# Nanobody mutations against a Patescibacteria plasmid stabilization protein

A lysine on a helix stands out in this binding site, with more lysines close by and a phenylalanine and a leucine one turn further on. Its long hydrocarbon stem and charged tip offer a binder both nonpolar and polar contacts. The target is a plasmid stabilization protein from the Patescibacteria group, possibly a single domain of it, and the binder is a 119-residue nanobody. Every structure and effect described here is a prediction, and none rests on measurement.

Target sequence: MKIVFSQEAERVFLKLAAPIQKKVKKQFLLLDQDFFYPSLYTKKMSGIPNEWEIRIDRHYRASFRKEGDEITIDSLGPHDTGLGKK

Starting nanobody: QVKLEESGGGLVQAGRSLRLSCAASEHRGLFLYVGWFRQAPGKERESVAVINLLEDIPSYADSVKGRFTISRDNAKKTLYLQMNSLKPEDTAVYYCAAQLLGDGGKWSWGQGTQVTVSS

Computed backbone of the complex, before any changes:
């Protein structure tokens, strides 16, 4: 499976702390092996065709577009779940 | 496709040091491994130093342990090889290489930089 960043997601990724960058790599390695691996919490996003979300860790999420055998990472960042990010 | 460009090679006396650099551009993928390989005339290409980026752990060929150090600067997208106490047997073309996540685990290679160590 081909896995690439959008331009915006790449900029965000390069500024993430090294531990978070490693978690992003680990989760996308798991996604490549098993799209529905349990710790990913893979879900399809409503309202956006072919857009999916996975969990990076407790606070970070990634969204991506899946078209055939190609995945484009569209966003990385804290999930806006009302947790009160300070 | 990632593009890798090596620099810092040259002619150096035995016992001296060199620092190689590798700049990465045009990549939008996730690196799993980055490293340095070398090929001497008439020999097969061999690994010199490779970093596993999932665990951030470097590994070295036995012939260079204690003399060579691999490092990287993520902000500059640059990989380095510090080569101390150089020996004539270190003479080779040195290649920067990277393996991206996905796409069957293919390696991308630079053009190479010549290192020549004189007695």
């Amino acid at each position: 499976m081909k896995i690439v960043f959008s331009q915006e997601a790449e900029r965000v990724f390069l500024k993430l702390a090294a531990p978070i960058q490693k978690k992003v790599k680990k989760q996308f390695l798991l996604l490549d092996q098993d799209f529905f691996y349990p710790s990913l919490y893979t879900k399809k996003m409503s309202g956006i065709p072919n857009e999916w979300e996975i969990r990076i860790d407790r606070h970070y999420r990634a969204s991506f577009r899946k078209e055939g055998d190609e995945i484009t990472i569209d966003s990385l960042g804290p999930h806006d779940t009302g947790l009160g990010k300070k | 496709q990632v593009k890798l460009e090596e620099s810092g090679g040259g002619l150096v006396q035995a016992g001296r040091s060199l620092r190689l650099s590798c700049a990465a551009s045009e990549h939008r993928g996730l690196f799993l491994y980055v490293g340095w390989f070398r090929q001497a005339p008439g020999k097969e290409r061999e690994s010199v130093a490779v970093i596993n980026l999932l665990e951030d752990i470097p590994s070295y060929a036995d012939s260079v342990k204690g003399r060579f150090t691999i490092s990287r600067d993520n902000a500059k997208k640059t990989l380095y090889l510090q080569m101390n106490s150089l020996k004539p047997e270190d003479t080779a073309v040195y290649y920067c290489a990277a393996q991206l996540l996905g796409d069957g685990g293919k390696w991308s290679w630079g053009q190479g930089t010549q290192v020549t160590v004189s007695s």

Numbering runs sequentially along each chain, without an antibody scheme. That lysine is target K25. In the starting model, the binder's CDR1 loop lies against target F5, K25 and F28. CDR2 meets target K22, K25 and K26, while CDR3 reaches target I3, K25, F28 and L29. Binder K77, in the framework, forms a salt bridge with target E10.

All mutations are in the binder, and each trial is built on and compared with the best design so far. Mutations come in pairs, so neither member can take sole credit or blame.

## Trial 1: L53M/D56A

If you make L53M/D56A in this binder, predicted binding goes down. In CDR2, binder L53 only grazes target K22 and K25, and D56 rests against target K22. Alanine removes a negative charge beside these lysines, which may matter, but the variant has no reliable modelled placement to check. The starting design stays.

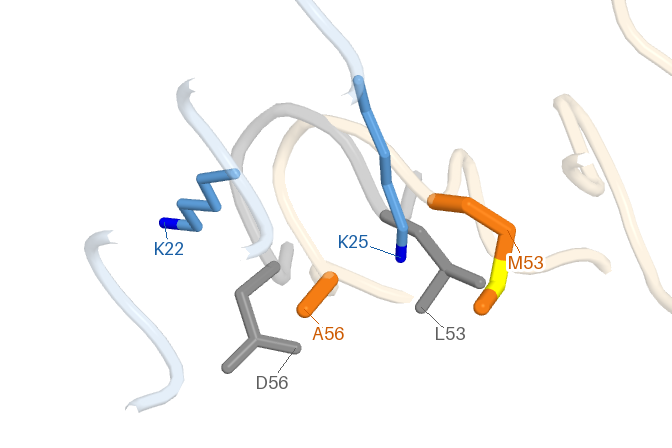
L53M/D56A near target K22 and K25, with old side chains in gray, new ones in orange and target residues in blue. Dashes in these pictures mark polar contacts in a single prediction; only those that persist from model to model count as bonds in the text.

## Trial 2: R28Y/L54M

The takeaway for R28Y/L54M is that predicted binding holds about steady. Binder R28, in CDR1, has a backbone-to-backbone hydrogen bond with target F5 and lies against F5 and Q7. Tyrosine instead makes a backbone hydrogen bond to target E10. In CDR2, M54 keeps leucine's contact with target K25 but not K26.

The binder shifts, losing its L30 contact with target F28, its D56 contact with target K22 and its K77 salt bridge. This looks like an alternative fit of similar quality, and it is not adopted.

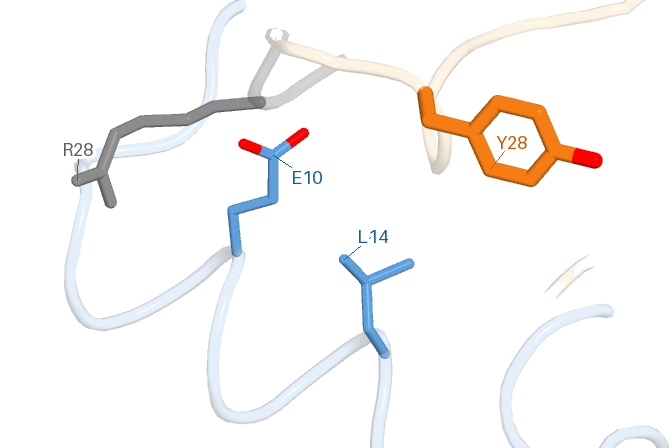
R28Y near target E10 and L14, with the old binder laid onto the new pose.

## Trial 3: F31D/L101V

For F31D/L101V, the model expects binding to rise. CDR1 position 31 keeps its backbone hydrogen bond to target K25, and aspartate adds a negative charge near the lysine-rich helix. In CDR3, valine retains contact with target F28 and L29 while giving up leucine's reach to I3 and K25. The shorter side chain may sit more comfortably there. Both mutations carry forward.

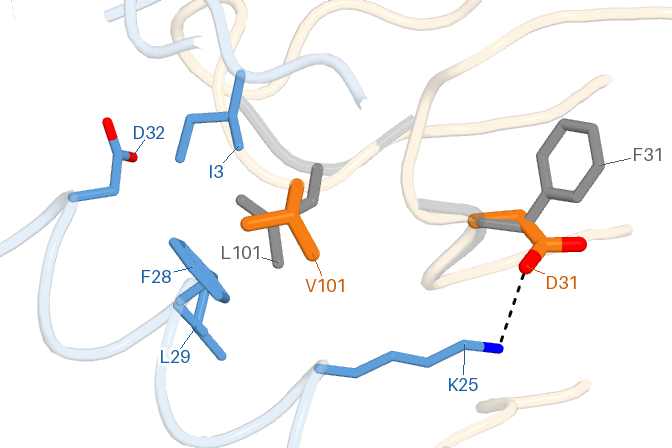
L101V and F31D with target I3, K25, F28, L29 and D32.

## Trial 4: G29D/V101M

As for G29D/V101M, the binder ends up binding far worse in the prediction. CDR1 residue G29 just brushes target I3 and F5, while binder V101 sits on target F28 and L29. Aspartate could restrict the loop or put charge beside nonpolar residues, and methionine may be too long. With no dependable pose, these remain guesses. The pair is dropped.

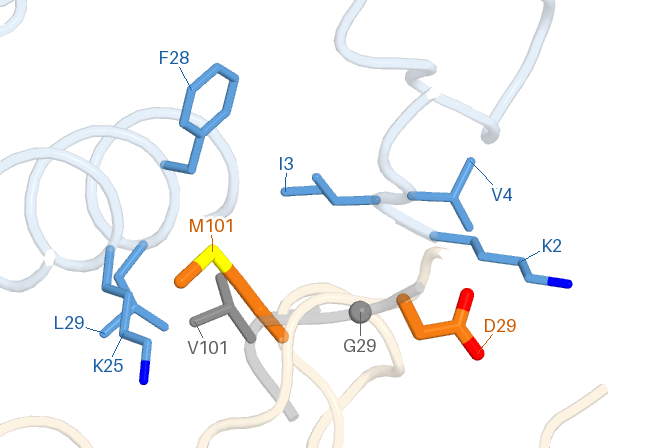
V101M and G29D with target I3, V4, K25, F28 and L29.

## Trial 5: L30W/G102E

With L30W/G102E in place, the binder plausibly binds much more weakly, according to the model. Binder L30, in CDR1, nestles among target F5, F13, K25 and F28, where tryptophan may not fit. G102, in CDR3, lightly contacts target M1 and D32, so glutamate could bring like charges together. The variant cannot be placed with confidence and is discarded.

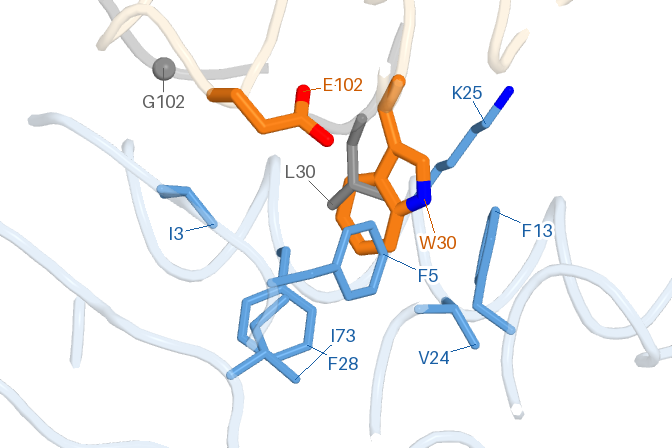
L30W and G102E, with target residues including F5, F13, K25 and F28.

## Trial 6: R28F/L30V

If R28F/L30V is tested, it is predicted to come out far behind the best design so far. Binder R28 now hydrogen-bonds to the target F5 backbone through both its main chain and its side chain, and phenylalanine cannot supply the side-chain bond. Valine at binder position 30 may underfill the hollow by target F5 and F28. No convincing complex emerges, and neither mutation is kept.

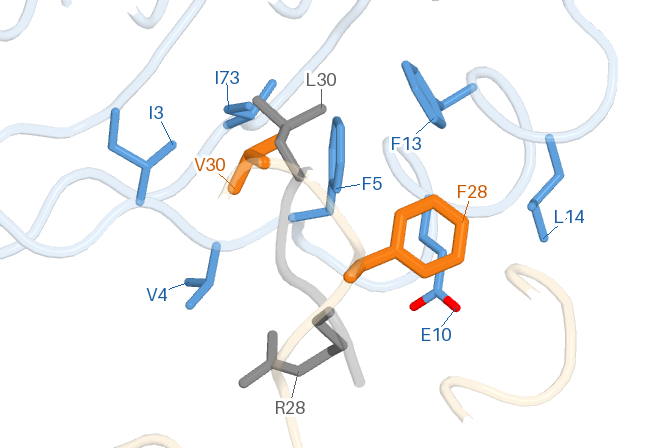
L30V and R28F, with target residues including I3, F5, E10 and F13.

## Trial 7: D56E/V101K

Make D56E/V101K, and computed binding drops sharply. Binder D56 at this stage forms a salt bridge with target K22. Glutamate preserves the charge but lengthens the reach, while lysine at binder position 101 brings a charge to nonpolar target F28 and L29. The latter seems the harsher change, though the uncertain pose cannot confirm it. The pair is set aside.

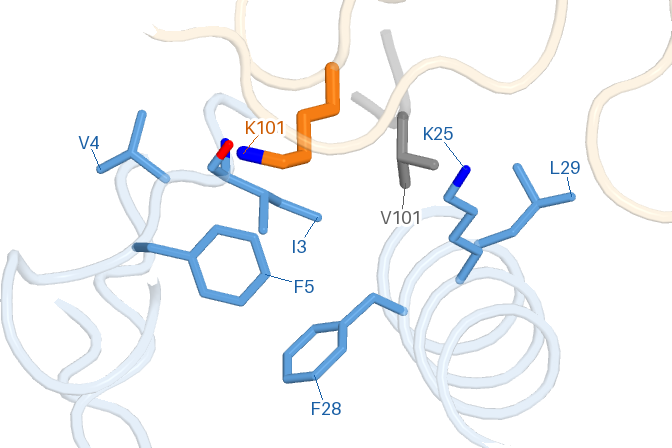
V101K near target I3, K25, F28 and L29, with the variant laid onto the earlier design's pose.

## Trial 8: D56H/V101Y

The takeaway for D56H/V101Y is that predicted binding deteriorates badly. Histidine removes the charge that pairs with target K22, and tyrosine puts a large ring where valine meets target F28 and L29. Either could unsettle the interface, for which the model finds no trustworthy arrangement. Binder D56 and V101 stay.

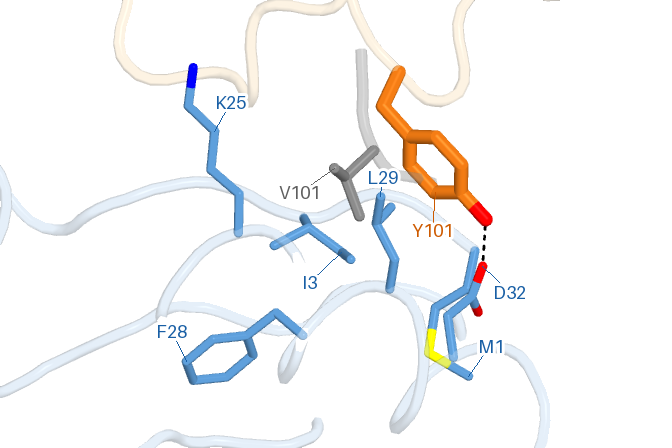
V101Y with target M1, I3, K25, F28, L29 and D32.

## Trial 9: R28M/L54D

For R28M/L54D, the model expects binding to fall a long way. Methionine cannot reproduce arginine's side-chain hydrogen bond to the target F5 backbone. Binder L54 leans on target K25, and although aspartate complements a lysine's charge, it offers little nonpolar surface for the stem. The new contacts cannot be assigned reliably, and the variant goes no further.

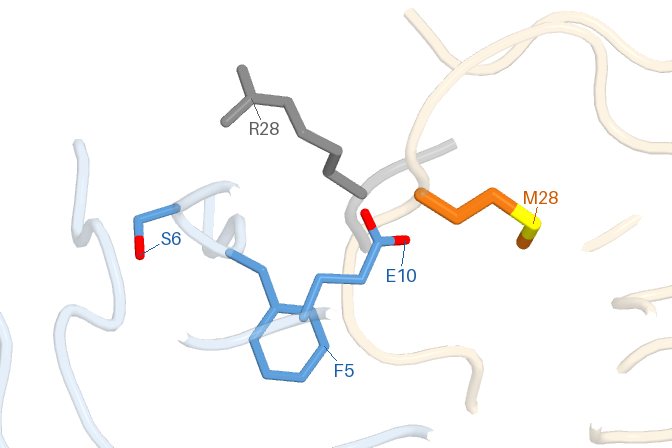
R28M with target F5, S6 and E10.

## Trial 10: L30I/D31Y

As for L30I/D31Y, the binder ends up with better predicted binding. I30 keeps leucine's contacts with target F5, K25 and F28, but not F13. Y31 only skims target K25, without the earlier backbone hydrogen bond.

Binder R28 gains contact with target S6, Q7 and E10. Meanwhile, binder V101 loses target F28, and binder D103 loses a backbone hydrogen bond with target M1. A subtly reseated CDR1 may explain the gain, and a negative charge at position 31 appears dispensable. Both mutations are kept.

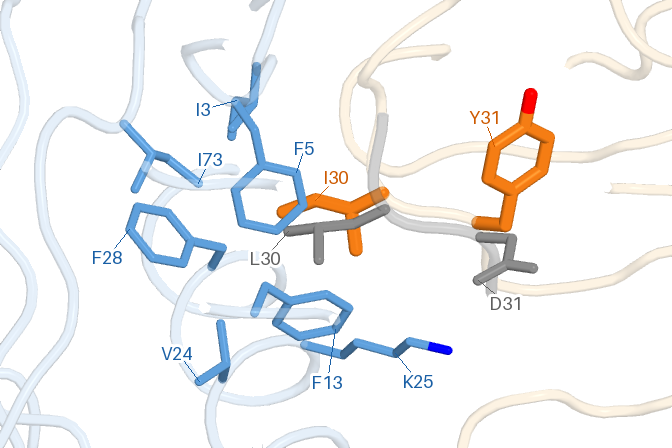
L30I and D31Y, with target residues including F5, F13, K25 and F28.

## Trial 11: H27V/L54Y

With H27V/L54Y in place, the computed result suggests far weaker binding. Binder H27, in CDR1, has only a glancing contact with target V4, and L54 lies against target K25. Tyrosine may crowd the helix, or the beta-branched valine may reshape CDR1. No credible pose is available to distinguish these, and the pair is dropped.

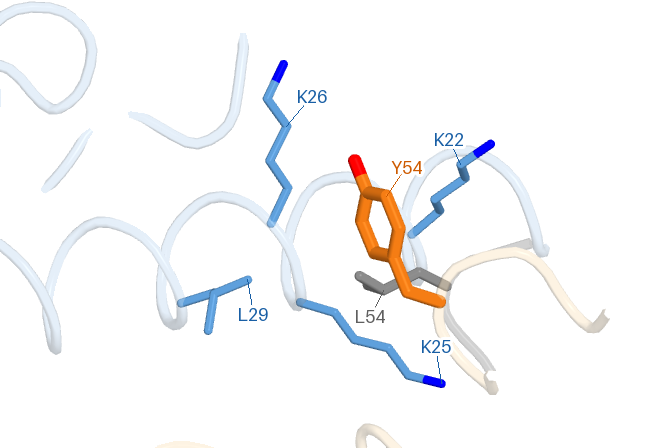
L54Y with target K22, K25, K26 and L29.

## Trial 12: L53I/G102R

If L53I/G102R is tested, the prediction puts it far behind the best design so far. Binder L53 makes little contact with target K25, and G102 little with target M1 and D32. Arginine might in principle pair with target D32, yet the binder finds no well-defined position. Since the pair containing G102E also fares badly, this spot may need glycine's small size or flexibility. Neither mutation is retained.

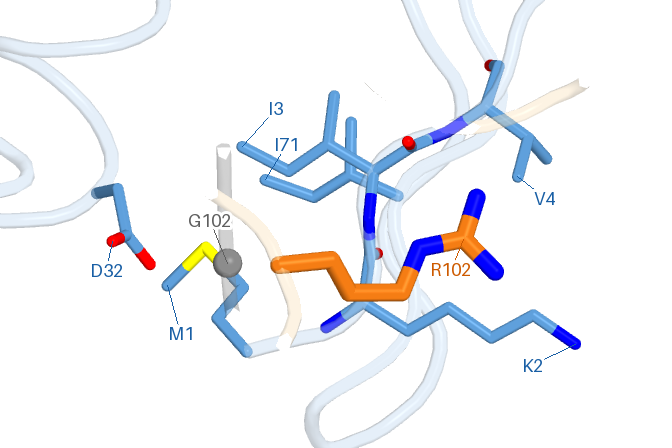
G102R near target M1, K2, I3 and D32, with the variant laid onto the earlier design's pose.

## Trial 13: Y33T/L53D

If you make Y33T/L53D, predicted binding goes up. CDR1 position 33 has no consistent target contact as either residue. At binder position 53, aspartate turns leucine's marginal contact into close packing and a salt bridge with target K25, the likeliest source of the gain.

Binder I30 also picks up target I3 and I73, and binder L32 meets target L29. Binder L54 loses its packing against target K25, and V101 its contact with target D32. The pair carries forward.

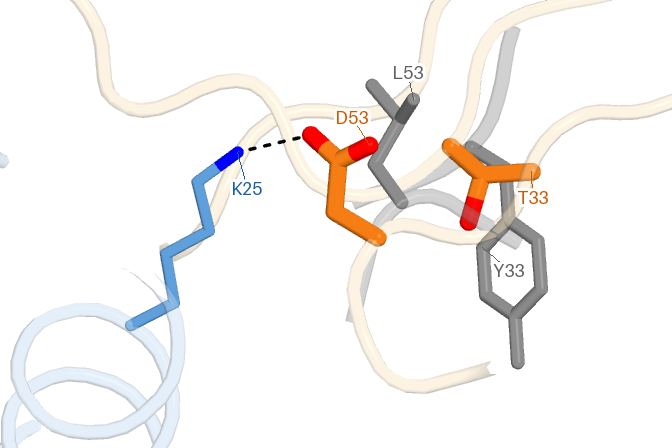
L53D and Y33T with target K25.

## Trial 14: R28K/L54Y

The takeaway for R28K/L54Y is a steep decline in predicted binding. Binder R28 hydrogen-bonds to target F5 and lies along F5, S6, Q7 and E10. Lysine keeps the charge but lacks arginine's flat, hydrogen-bonding head. Binder L54 contacts target K22 and K26, with a backbone hydrogen bond to K22. Both variants containing L54Y lack a dependable pose, so tyrosine could be responsible by itself. The variant is discarded.

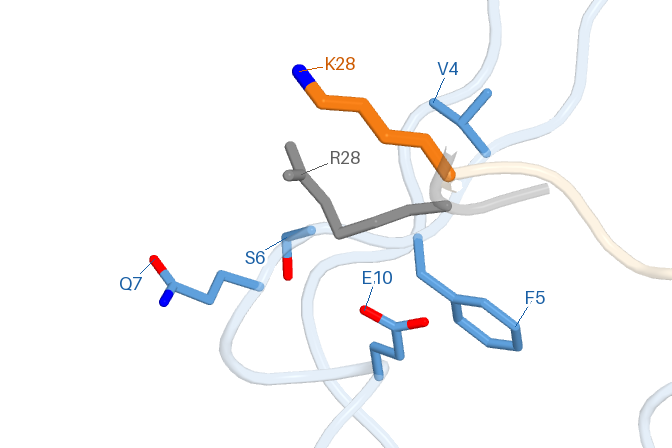
R28K with target V4, F5, S6, Q7 and E10.

## Trial 15: D53L/V101L

For D53L/V101L, which restores two starting residues, the model expects binding to fall. L53 gives up the salt bridge to target K25 and only brushes K22 and K25. L101 adds target I3 and D32 to valine's contacts with F28 and L29.

Binder L54 and D56 gain packing against target K25 and K22 respectively, and binder N74 hydrogen-bonds to target Q21. However, binder I30 loses target I73, L32 loses target L29, and D103 loses a backbone bond with target M1. The added contacts apparently fail to compensate, consistent with a useful salt bridge at position 53. Binder D53 and V101 remain.

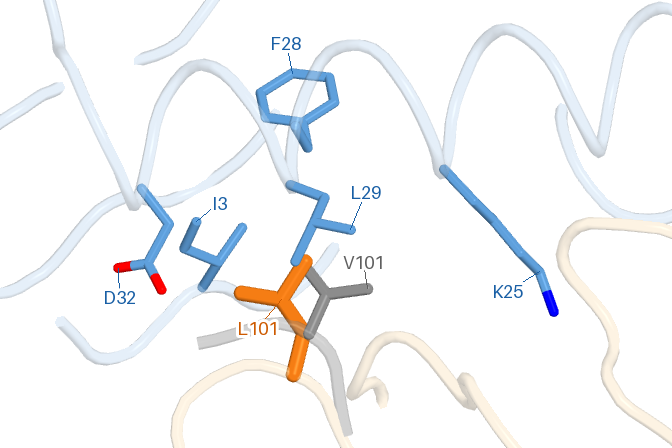
V101L with target I3, K25, F28, L29 and D32.

## Trial 16: P58T/Q99I

As for P58T/Q99I, the binder ends up binding better in the model. Neither position 58 in CDR2 nor 99 in CDR3 contacts the target consistently, before or after, so the effect is probably indirect, perhaps through loop shape.

Binder V101 gains target I3 and D32 while losing F28, and binder G102 makes a backbone hydrogen bond to target D32. Binder I30 loses target I3, and D53 packs less against target K25 but keeps its salt bridge. Both mutations are kept.

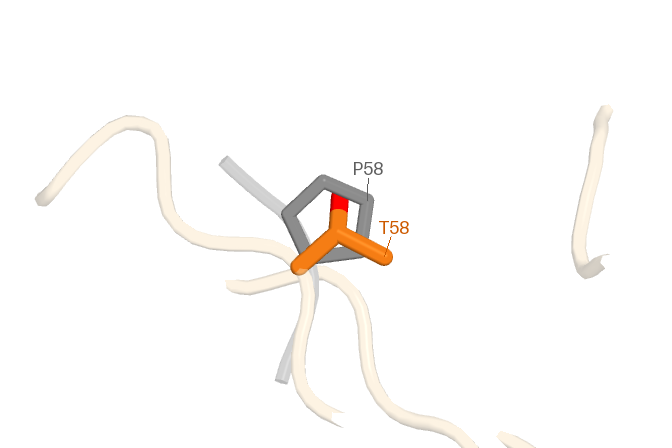
P58T, with no target residue close enough to be drawn.

## The resulting design

The design from trial 16 is the best overall, with a confidently modelled interface and far better predicted binding than the start. It carries L30I/F31Y/Y33T/L53D/P58T/Q99I/L101V.

Final nanobody: QVKLEESGGGLVQAGRSLRLSCAASEHRGIYLTVGWFRQAPGKERESVAVINDLEDITSYADSVKGRFTISRDNAKKTLYLQMNSLKPEDTAVYYCAAILVGDGGKWSWGQGTQVTVSS

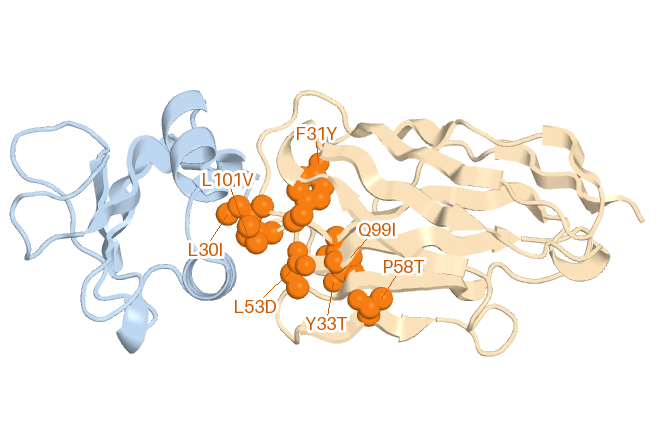
The whole final complex, with the target in pale blue, the binder in pale orange and side chains that differ from the start as orange spheres.

## What this target wants from a binder

The predictions favor acidic partners for the target's helix lysines, with binder D53 paired to target K25 and binder D56 to target K22. Binder L54 supplies nonpolar contact with target K25 and K26, and binder Y31 makes a backbone hydrogen bond to K25. Binder K77 complements target E10.

At binder position 28, they favor arginine, which hydrogen-bonds to the target F5 backbone and lies along S6, Q7 and E10. Tyrosine is tolerated there in a shifted pose. The nonpolar surface suits moderate aliphatic side chains: binder I30 against target F5, K25 and F28, binder L32 against target L29, and binder V101 against target I3 and L29. Binder G102 reaches target D32 through its backbone, and noncontacting positions such as 58 and 99 also deserve attention.

With the caveat that every mutation has a partner, the predictions argue against tryptophan or valine at binder position 30, tyrosine or aspartate at 54, and long, aromatic or charged residues at 101. They also discourage replacing binder D53 or D56, or putting charged side chains in place of binder G29 and G102.